# Design review: a nanobody against redoxin

The target was a redoxin from Pseudomonadota.

Target sequence: MRILILYIFLLANAVATENAPSKNIVINDELKVYDNLYFFDQENKRINLDEFRGKFVLLNFWAIWCAPCKEEMPSLDKLKENKKLNNIEIFPINVGNDSIEKSKEFFKDLNIKNLKAYFDPKINLARELSLRGVPTSVLVNKNGEEFARIIGIVDFEDPSIVDWLSKYN

Starting nanobody, numbered sequentially: EVQLVESGGGLVQPGGSLRLSCAASGFDFDDHPMSWVRQAPGKGLEWVATIWLDEDDGDYVDSVKGRFTISRDNAKKSLYLQMNSLRAEDTAVYYCAKFSFDVENSGSRGQGTLVTVSS

Backbone model:
């Protein structure tokens, strides 16, 4: 190893904004609405994003082969129980074509208690959202509008991250 | 062990063409979206293109649309970038990258191949 530790891809337009607590957070210039976004639960039942109007929604995209996804998932689990964010819905959506059984094992090994795995098995949702990699969290306000993304790993237990997210609760 | 090895860079005049290649091993390439990223001298990394699971299904940064074509050959576990109508601002080290933002993981991207566009 031999290997230089190199930065992976960062968006050229991911300029730090004055209101974001991390350079990994990209606040959208304009609110974005999508028609008919959906993903699947563990019983392969279709879940439509429109069902969650009135909630602050965090779509977290991950895969078993993604080491930084594994690293951040426990802090995301803690965020789900954070009292400052009682109006949040958190959907960890697998885009690695990982089986339900392997995904449950991944969550068990990480001692995940508050989150369930969801699935994008054809990578259709990731494509519709024009994702460029994992982990990525897409933030949707109570009106169903995407207002920001978290590109790459963050610590969801970081007080500055929690305080910023709570503004949209 | 994940390995990504880029090749095909070089010196070319403005308006010229180059074809970059990336040989991949050590992971399930067929189930993995792949990207090209680049780093111009003194600049940060810039996303260039991503190819999804189908061999002709790619997305591009606006500055290269119509000039660059990303492709893959799943049988050969290879990723390609055809670069046409090259401009001085395309000068960069080009990297083949997995669909992961893991800078600490060995093999998340290759060593890079230098493309120089100069008169």
């Amino acid at each position: 190893m031999r290997i230089l530790i190199l930065y992976i891809f960062l968006l050229a337009n991911a300029v730090a904004t004055e209101n974001a607590p991390s350079k990994n957070i990209v606040i959208n210039d304009e609110l974005k609405v999508y028609d008919n976004l959906y993903f699947f639960d563990q019983e392969n039942k279709r879940i439509n994003l429109d069902e969650f109007r009135g909630k602050f929604v965090l779509l977290n995209f991950w895969a078993i082969w993604c080491a930084p996804c594994k690293e951040e998932m426990p802090s995301l689990d803690k965020l789900k129980e954070n009292k400052k964010l009682n109006n949040i819905e958190i959907f960890p959506i697998n885009v690695g074509n990982d089986s339900i059984e392997k995904s449950k094992e991944f969550f068990k090994d990480l001692n995940i208690k508050n989150l369930k795995a969801y699935f994008d098995p054809k990578i259709n949702l990731a494509r519709e959202l024009s994702l460029r990699g994992v982990p990525t969290s897409v933030l949707v306000n109570k009106n169903g509008e995407e207002f920001a993304r978290i590109i790459g790993i963050v610590d969801f237990e970081d007080p500055s991250i929690v305080d910023w997210l709570s503004k949209y609760n | 062990e994940v390995q990504l090895v880029e090749s095909g860079g070089g010196l070319v005049q403005p308006g010229g063409s180059l074809r970059l290649s990336c040989a991949a091993s050590g992971f399930d390439f067929d189930d993995h979206p792949m990207s090209w990223v680049r780093q111009a001298p003194g600049k940060g990394l810039e996303w260039v293109a991503t190819i999804w699971l189908d061999e002709d299904d790619g997305d591009y940064v606006d500055s290269v649309k119509g000039r660059f074509t990303i492709s893959r050959d799943n049988a050969k576990k290879s990723l390609y970038l055809q670069m046409n109508s090259l401009r001085a601002e395309d000068t960069a080290v080009y990297y083949c990258a997995k669909f992961s933002f893991d800078v600490e993981n060995s093999g998340s991207r290759g060593q890079g191949t230098l493309v120089t566009v100069s008169s």

All structures and binding effects were computed rather than measured.

## 1. Binder Trp52 and Phe99

Swapping tryptophan 52 to aspartate and phenylalanine 99 to tyrosine was predicted to strongly disfavor binding. In the reference, here the starting design, Trp52 lay against target Ile123, Ala126 and Arg127, and Phe99 against target Trp65 and Leu131 through Val134. The candidate could not be placed reliably, and neither swap could be blamed alone.

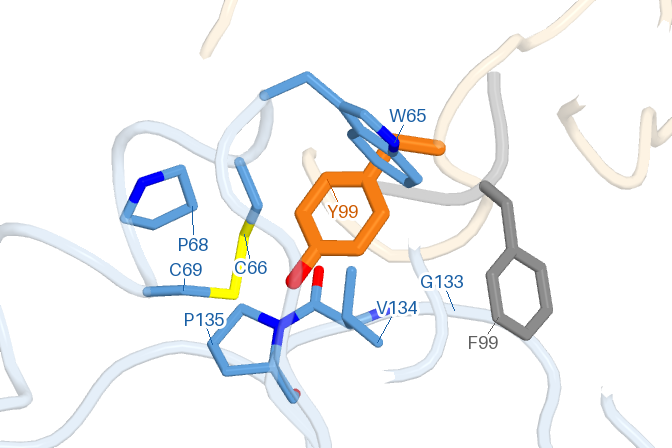
Phenylalanine 99 to tyrosine, overlaid on the reference pose near target Trp65 and Val134 (old side chain gray, new orange, target blue). These views use one predicted model apiece and draw its polar contacts as dashes; the discussion ignores those that don't recur across predictions.

## 2. Binder Asn105

With asparagine 105 to aspartate, the modelled binder appeared to bind about as tightly. Asn105 only grazed target Ala67 and aspartate made no lasting contact, so little seemed at stake. The swap was not kept.

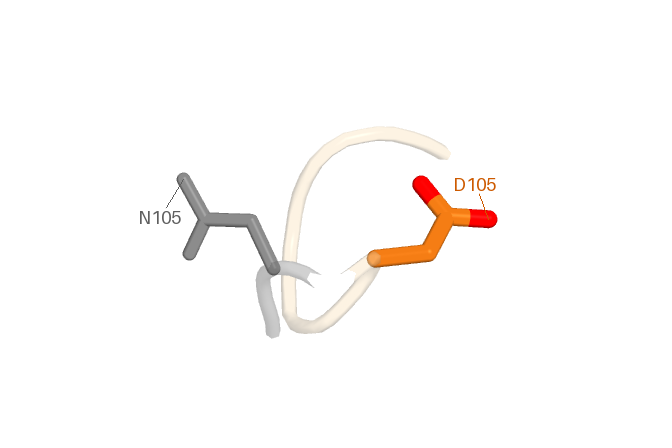
Asparagine 105 to aspartate, with the reference overlaid on the new pose.

## 3. Binder Phe101 and Asp102

Between the reference and a candidate carrying phenylalanine 101 to serine and aspartate 102 to tryptophan, neither was predicted to bind better. Serine gave up Phe101's contacts with target Arg132 through Val134, Ile151 and Gly152. The pose shifted, bringing binder Trp102 against target Arg132, while binder Glu104 replaced Asp102 on target Pro68. These contacts may have compensated; the reference stood.

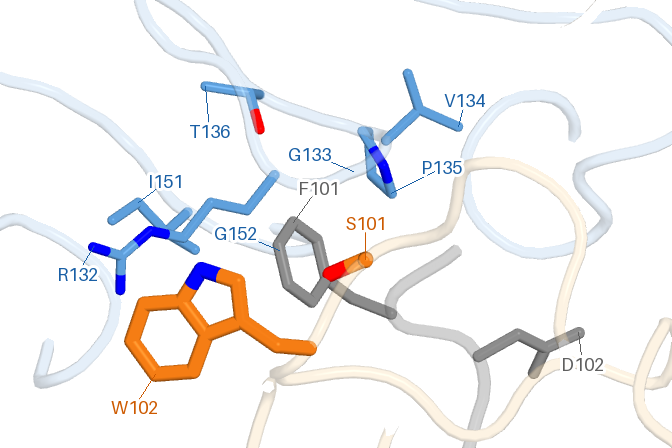
Phenylalanine 101 to serine and aspartate 102 to tryptophan, near target Arg132 and Ile151.

## 4. Binder Phe99

The next swap was phenylalanine 99 to aspartate. Relative to the reference, predicted affinity fell sharply, and no dependable pose emerged. A short, charged side chain probably suited the largely nonpolar surface around target Trp65, Leu131 and Val134 poorly.

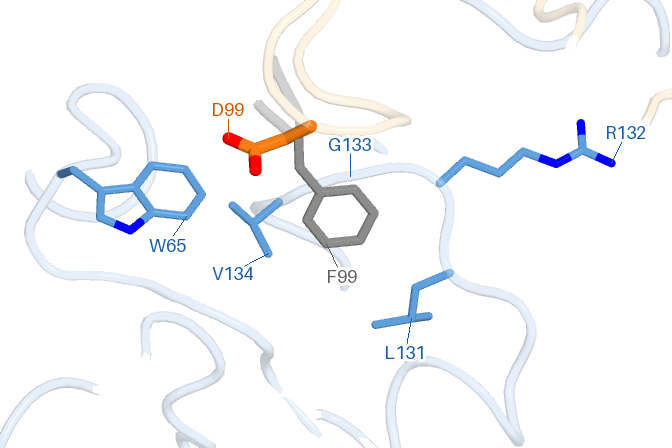
Phenylalanine 99 to aspartate, overlaid on the reference pose near target Trp65 and Leu131.

## 5. Binder Phe99

The computed verdict on phenylalanine 99 to tryptophan was a probable gain in affinity. In a shifted pose, Trp99 left target Trp65 but still covered Leu131 through Val134 and kept the backbone hydrogen bond with Val134. It added a hydrogen bond to the target's Arg132 backbone, suggesting that the indole helped by combining a broad ring with a donor. This candidate became the reference.

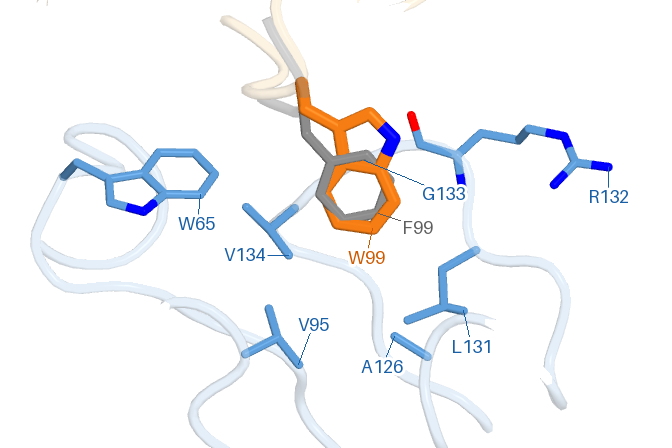
Phenylalanine 99 to tryptophan, beside target Leu131, Arg132 and Val134.

## 6. Binder Trp99 and Asn105

The candidate with tryptophan 99 to asparagine and asparagine 105 to tyrosine performed far worse than the reference in prediction. It removed both the indole and Asn105, which in this reference hydrogen-bonded to the target's Ile151 backbone. Either loss could have mattered; no trustworthy pose was available to inspect.

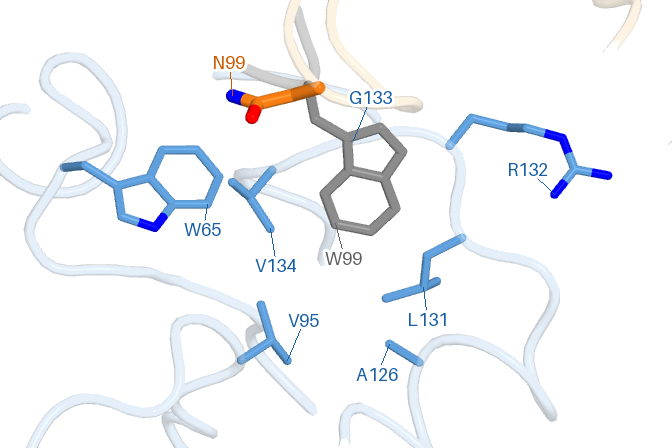
Tryptophan 99 to asparagine, overlaid on the reference pose near target Leu131 and Arg132.

## 7. Binder Asp31 and Ser100

Swapping aspartate 31 to asparagine and serine 100 to isoleucine strongly favored predicted binding. Position 31 kept its backbone hydrogen bond to target Trp65. Where Ser100 had touched only Trp65, isoleucine also reached target Cys66 and Pro68. Wider nonpolar contact was a plausible cause, although neither swap was tested alone. Both entered the reference.

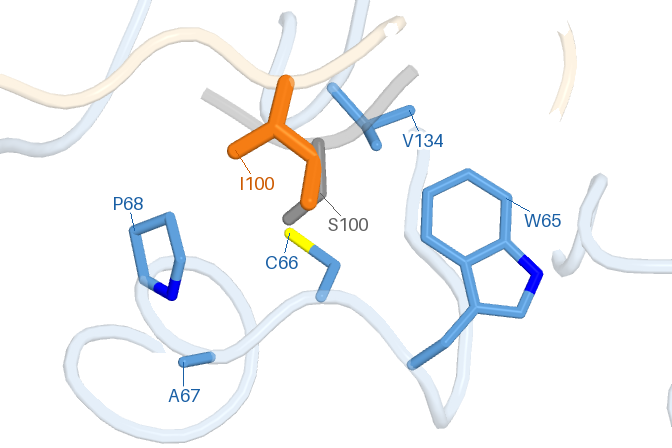
Serine 100 to isoleucine, beside target Trp65, Cys66 and Pro68.

## 8. Binder Gly58 and Phe101

With glycine 58 to alanine and phenylalanine 101 to leucine, the modelled binder appeared to bind much less tightly. Position 58 still only brushed target Arg127. Leucine kept the backbone hydrogen bond with target Val134 but lost Arg132 and Gly152, which may have explained part of the drop.

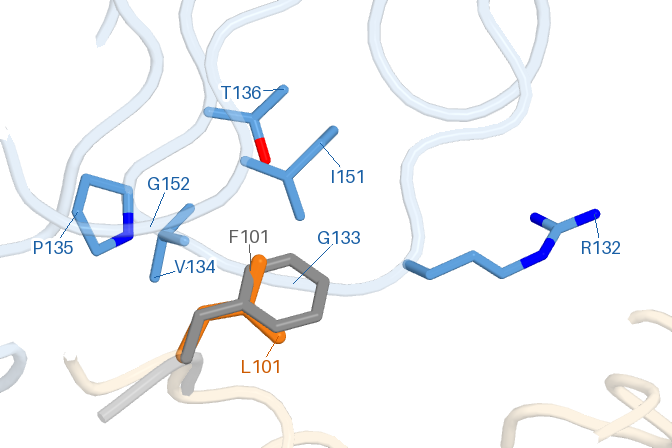
Phenylalanine 101 to leucine, beside target Arg132, Val134 and Gly152.

## 9. Binder Trp99

Of the reference and the tryptophan 99 to methionine candidate, the better predicted binder was the reference, by far. Methionine merely skimmed the target, losing the hydrogen bonds to its Arg132 and Val134. The pose moved, and binder Ile100 came off target Pro68. A flexible nonpolar chain apparently could not replace the ring.

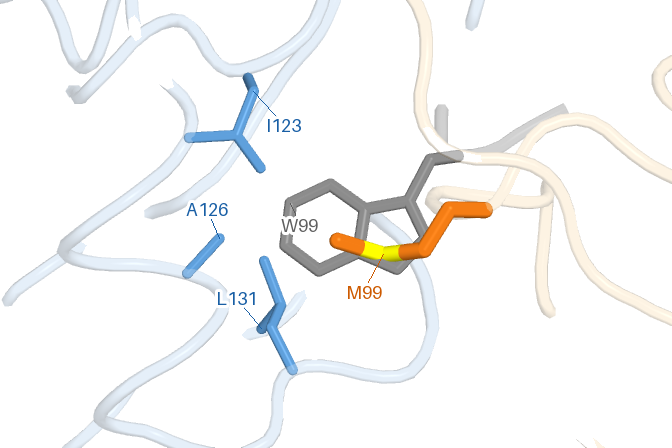
Tryptophan 99 to methionine near target Ile123, Ala126 and Leu131, with the reference overlaid on the new pose.

## 10. Binder Asp57 and Gly58

This candidate combined aspartate 57 to glutamate with glycine 58 to aspartate. Predicted affinity was greatly lowered relative to the reference. Glutamate preserved the salt bridge to target Arg127 and also rested against it, while position 58 remained marginal. The contacts did not explain the loss.

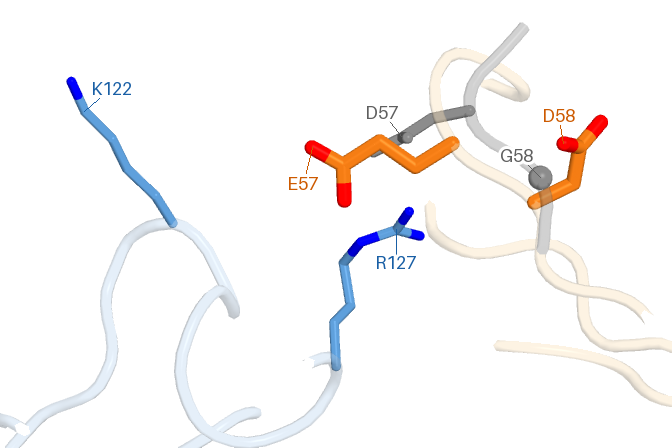
Aspartate 57 to glutamate and glycine 58 to aspartate, near target Lys122 and Arg127.

## 11. Binder Phe101

For phenylalanine 101 to leucine alone, the prediction read as a probable loss in affinity. Leucine gained target Pro135 but lost Arg132, perhaps fitting this surface less well than a flat ring. The loss was smaller than in candidate 8, suggesting that replacing binder Gly58 had carried its own cost.

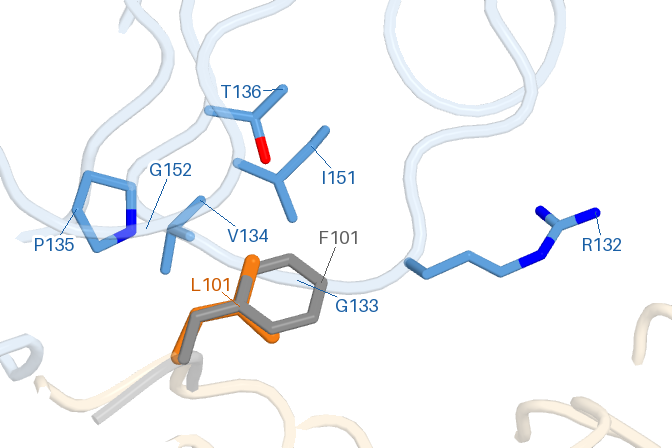
Phenylalanine 101 to leucine, near target Arg132, Pro135 and Ile151.

## 12. Binder Asp57

The aspartate 57 to arginine candidate was computed to perform worse than the reference. Arginine found a hydrogen bond to the target's Lys122 backbone, but the salt bridge with target Arg127 gave way to two neighboring positive charges. That change likely outweighed the new bond.

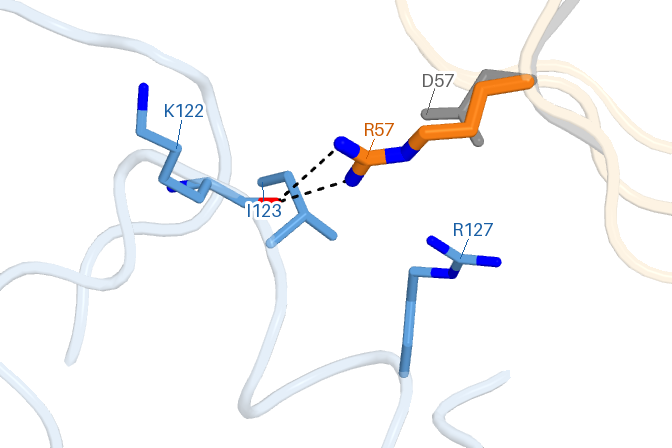
Aspartate 57 to arginine, beside target Lys122 and Arg127.

## 13. Binder His32 and Ile100

Swapping histidine 32 to isoleucine and isoleucine 100 to leucine had a roughly neutral influence on predicted binding. Both positions stayed on target Trp65. Leu100 also kept target Cys66 and Pro68 and added Val134, while binder Trp99 reached target Val95. The extra contacts brought no evident benefit, and the reference stood.

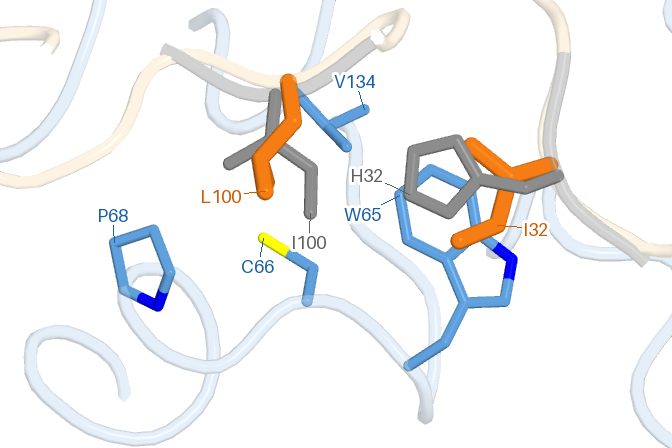
Histidine 32 to isoleucine and isoleucine 100 to leucine, around target Trp65 and Pro68.

## 14. Binder Asp57 and Asp59

With aspartate 57 to serine and aspartate 59 to alanine, the binder was expected to bind far less tightly. Both aspartates had formed salt bridges with target Arg127. Serine scarcely reached it and alanine held no stable contact, pointing to lost charge pairing as the cause.

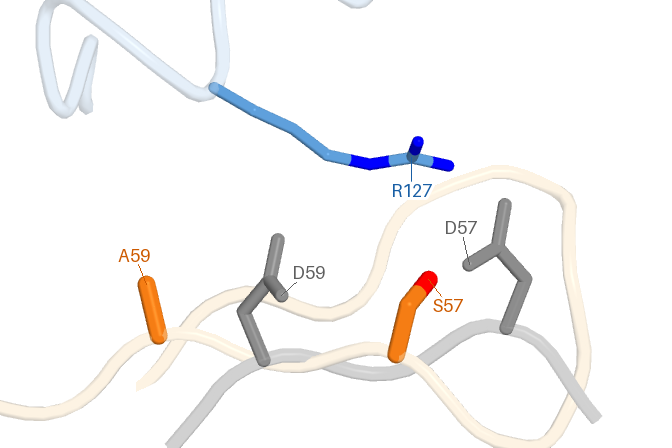
Aspartate 57 to serine and aspartate 59 to alanine, beside target Arg127.

## 15. Binder Leu53 and Phe101

Between the reference and a candidate with leucine 53 to threonine and phenylalanine 101 to glutamine, the reference was much the better predicted binder. Position 53 lost target Asn97, and position 101 lost target Arg132 and Gly152. The salt bridge from binder Asp57 to target Arg127 also disappeared, so several losses may have added up.

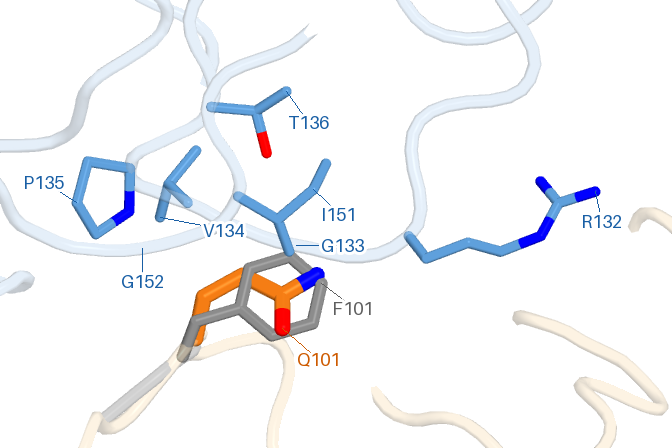
Phenylalanine 101 to glutamine, near target Arg132, Val134 and Gly152.

## The final design and what the target wanted

The best design was candidate 7, predicted to bind far better than the start. It carried aspartate 31 to asparagine, phenylalanine 99 to tryptophan and serine 100 to isoleucine.

Final sequence: EVQLVESGGGLVQPGGSLRLSCAASGFDFDNHPMSWVRQAPGKGLEWVATIWLDEDDGDYVDSVKGRFTISRDNAKKSLYLQMNSLRAEDTAVYYCAKWIFDVENSGSRGQGTLVTVSS

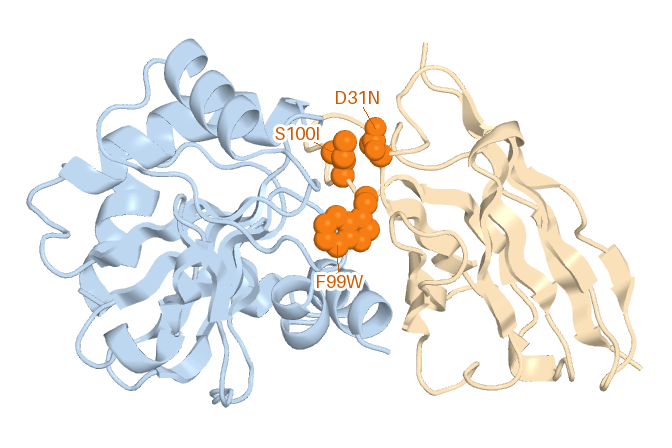
The final complex, with the target pale blue, the binder pale orange and the changed side chains as orange spheres.

The predictions favored a nonpolar CDR3 core, with binder positions 99 and 101 making backbone hydrogen bonds to target Val134. Tryptophan did best at 99. Isoleucine or leucine at 100 covered target Trp65, Cys66 and Pro68, though each was tested only alongside another swap. Phenylalanine was preferred to leucine at 101, yet serine was tolerated there in the starting design when paired with Trp102 in a shifted pose.

In CDR2, the predictions favored Asp57 and Asp59 facing target Arg127 and, less certainly, keeping Gly58. They argued against nonaromatic side chains at binder position 99, a positive charge at 57, and removing both acidic partners of target Arg127.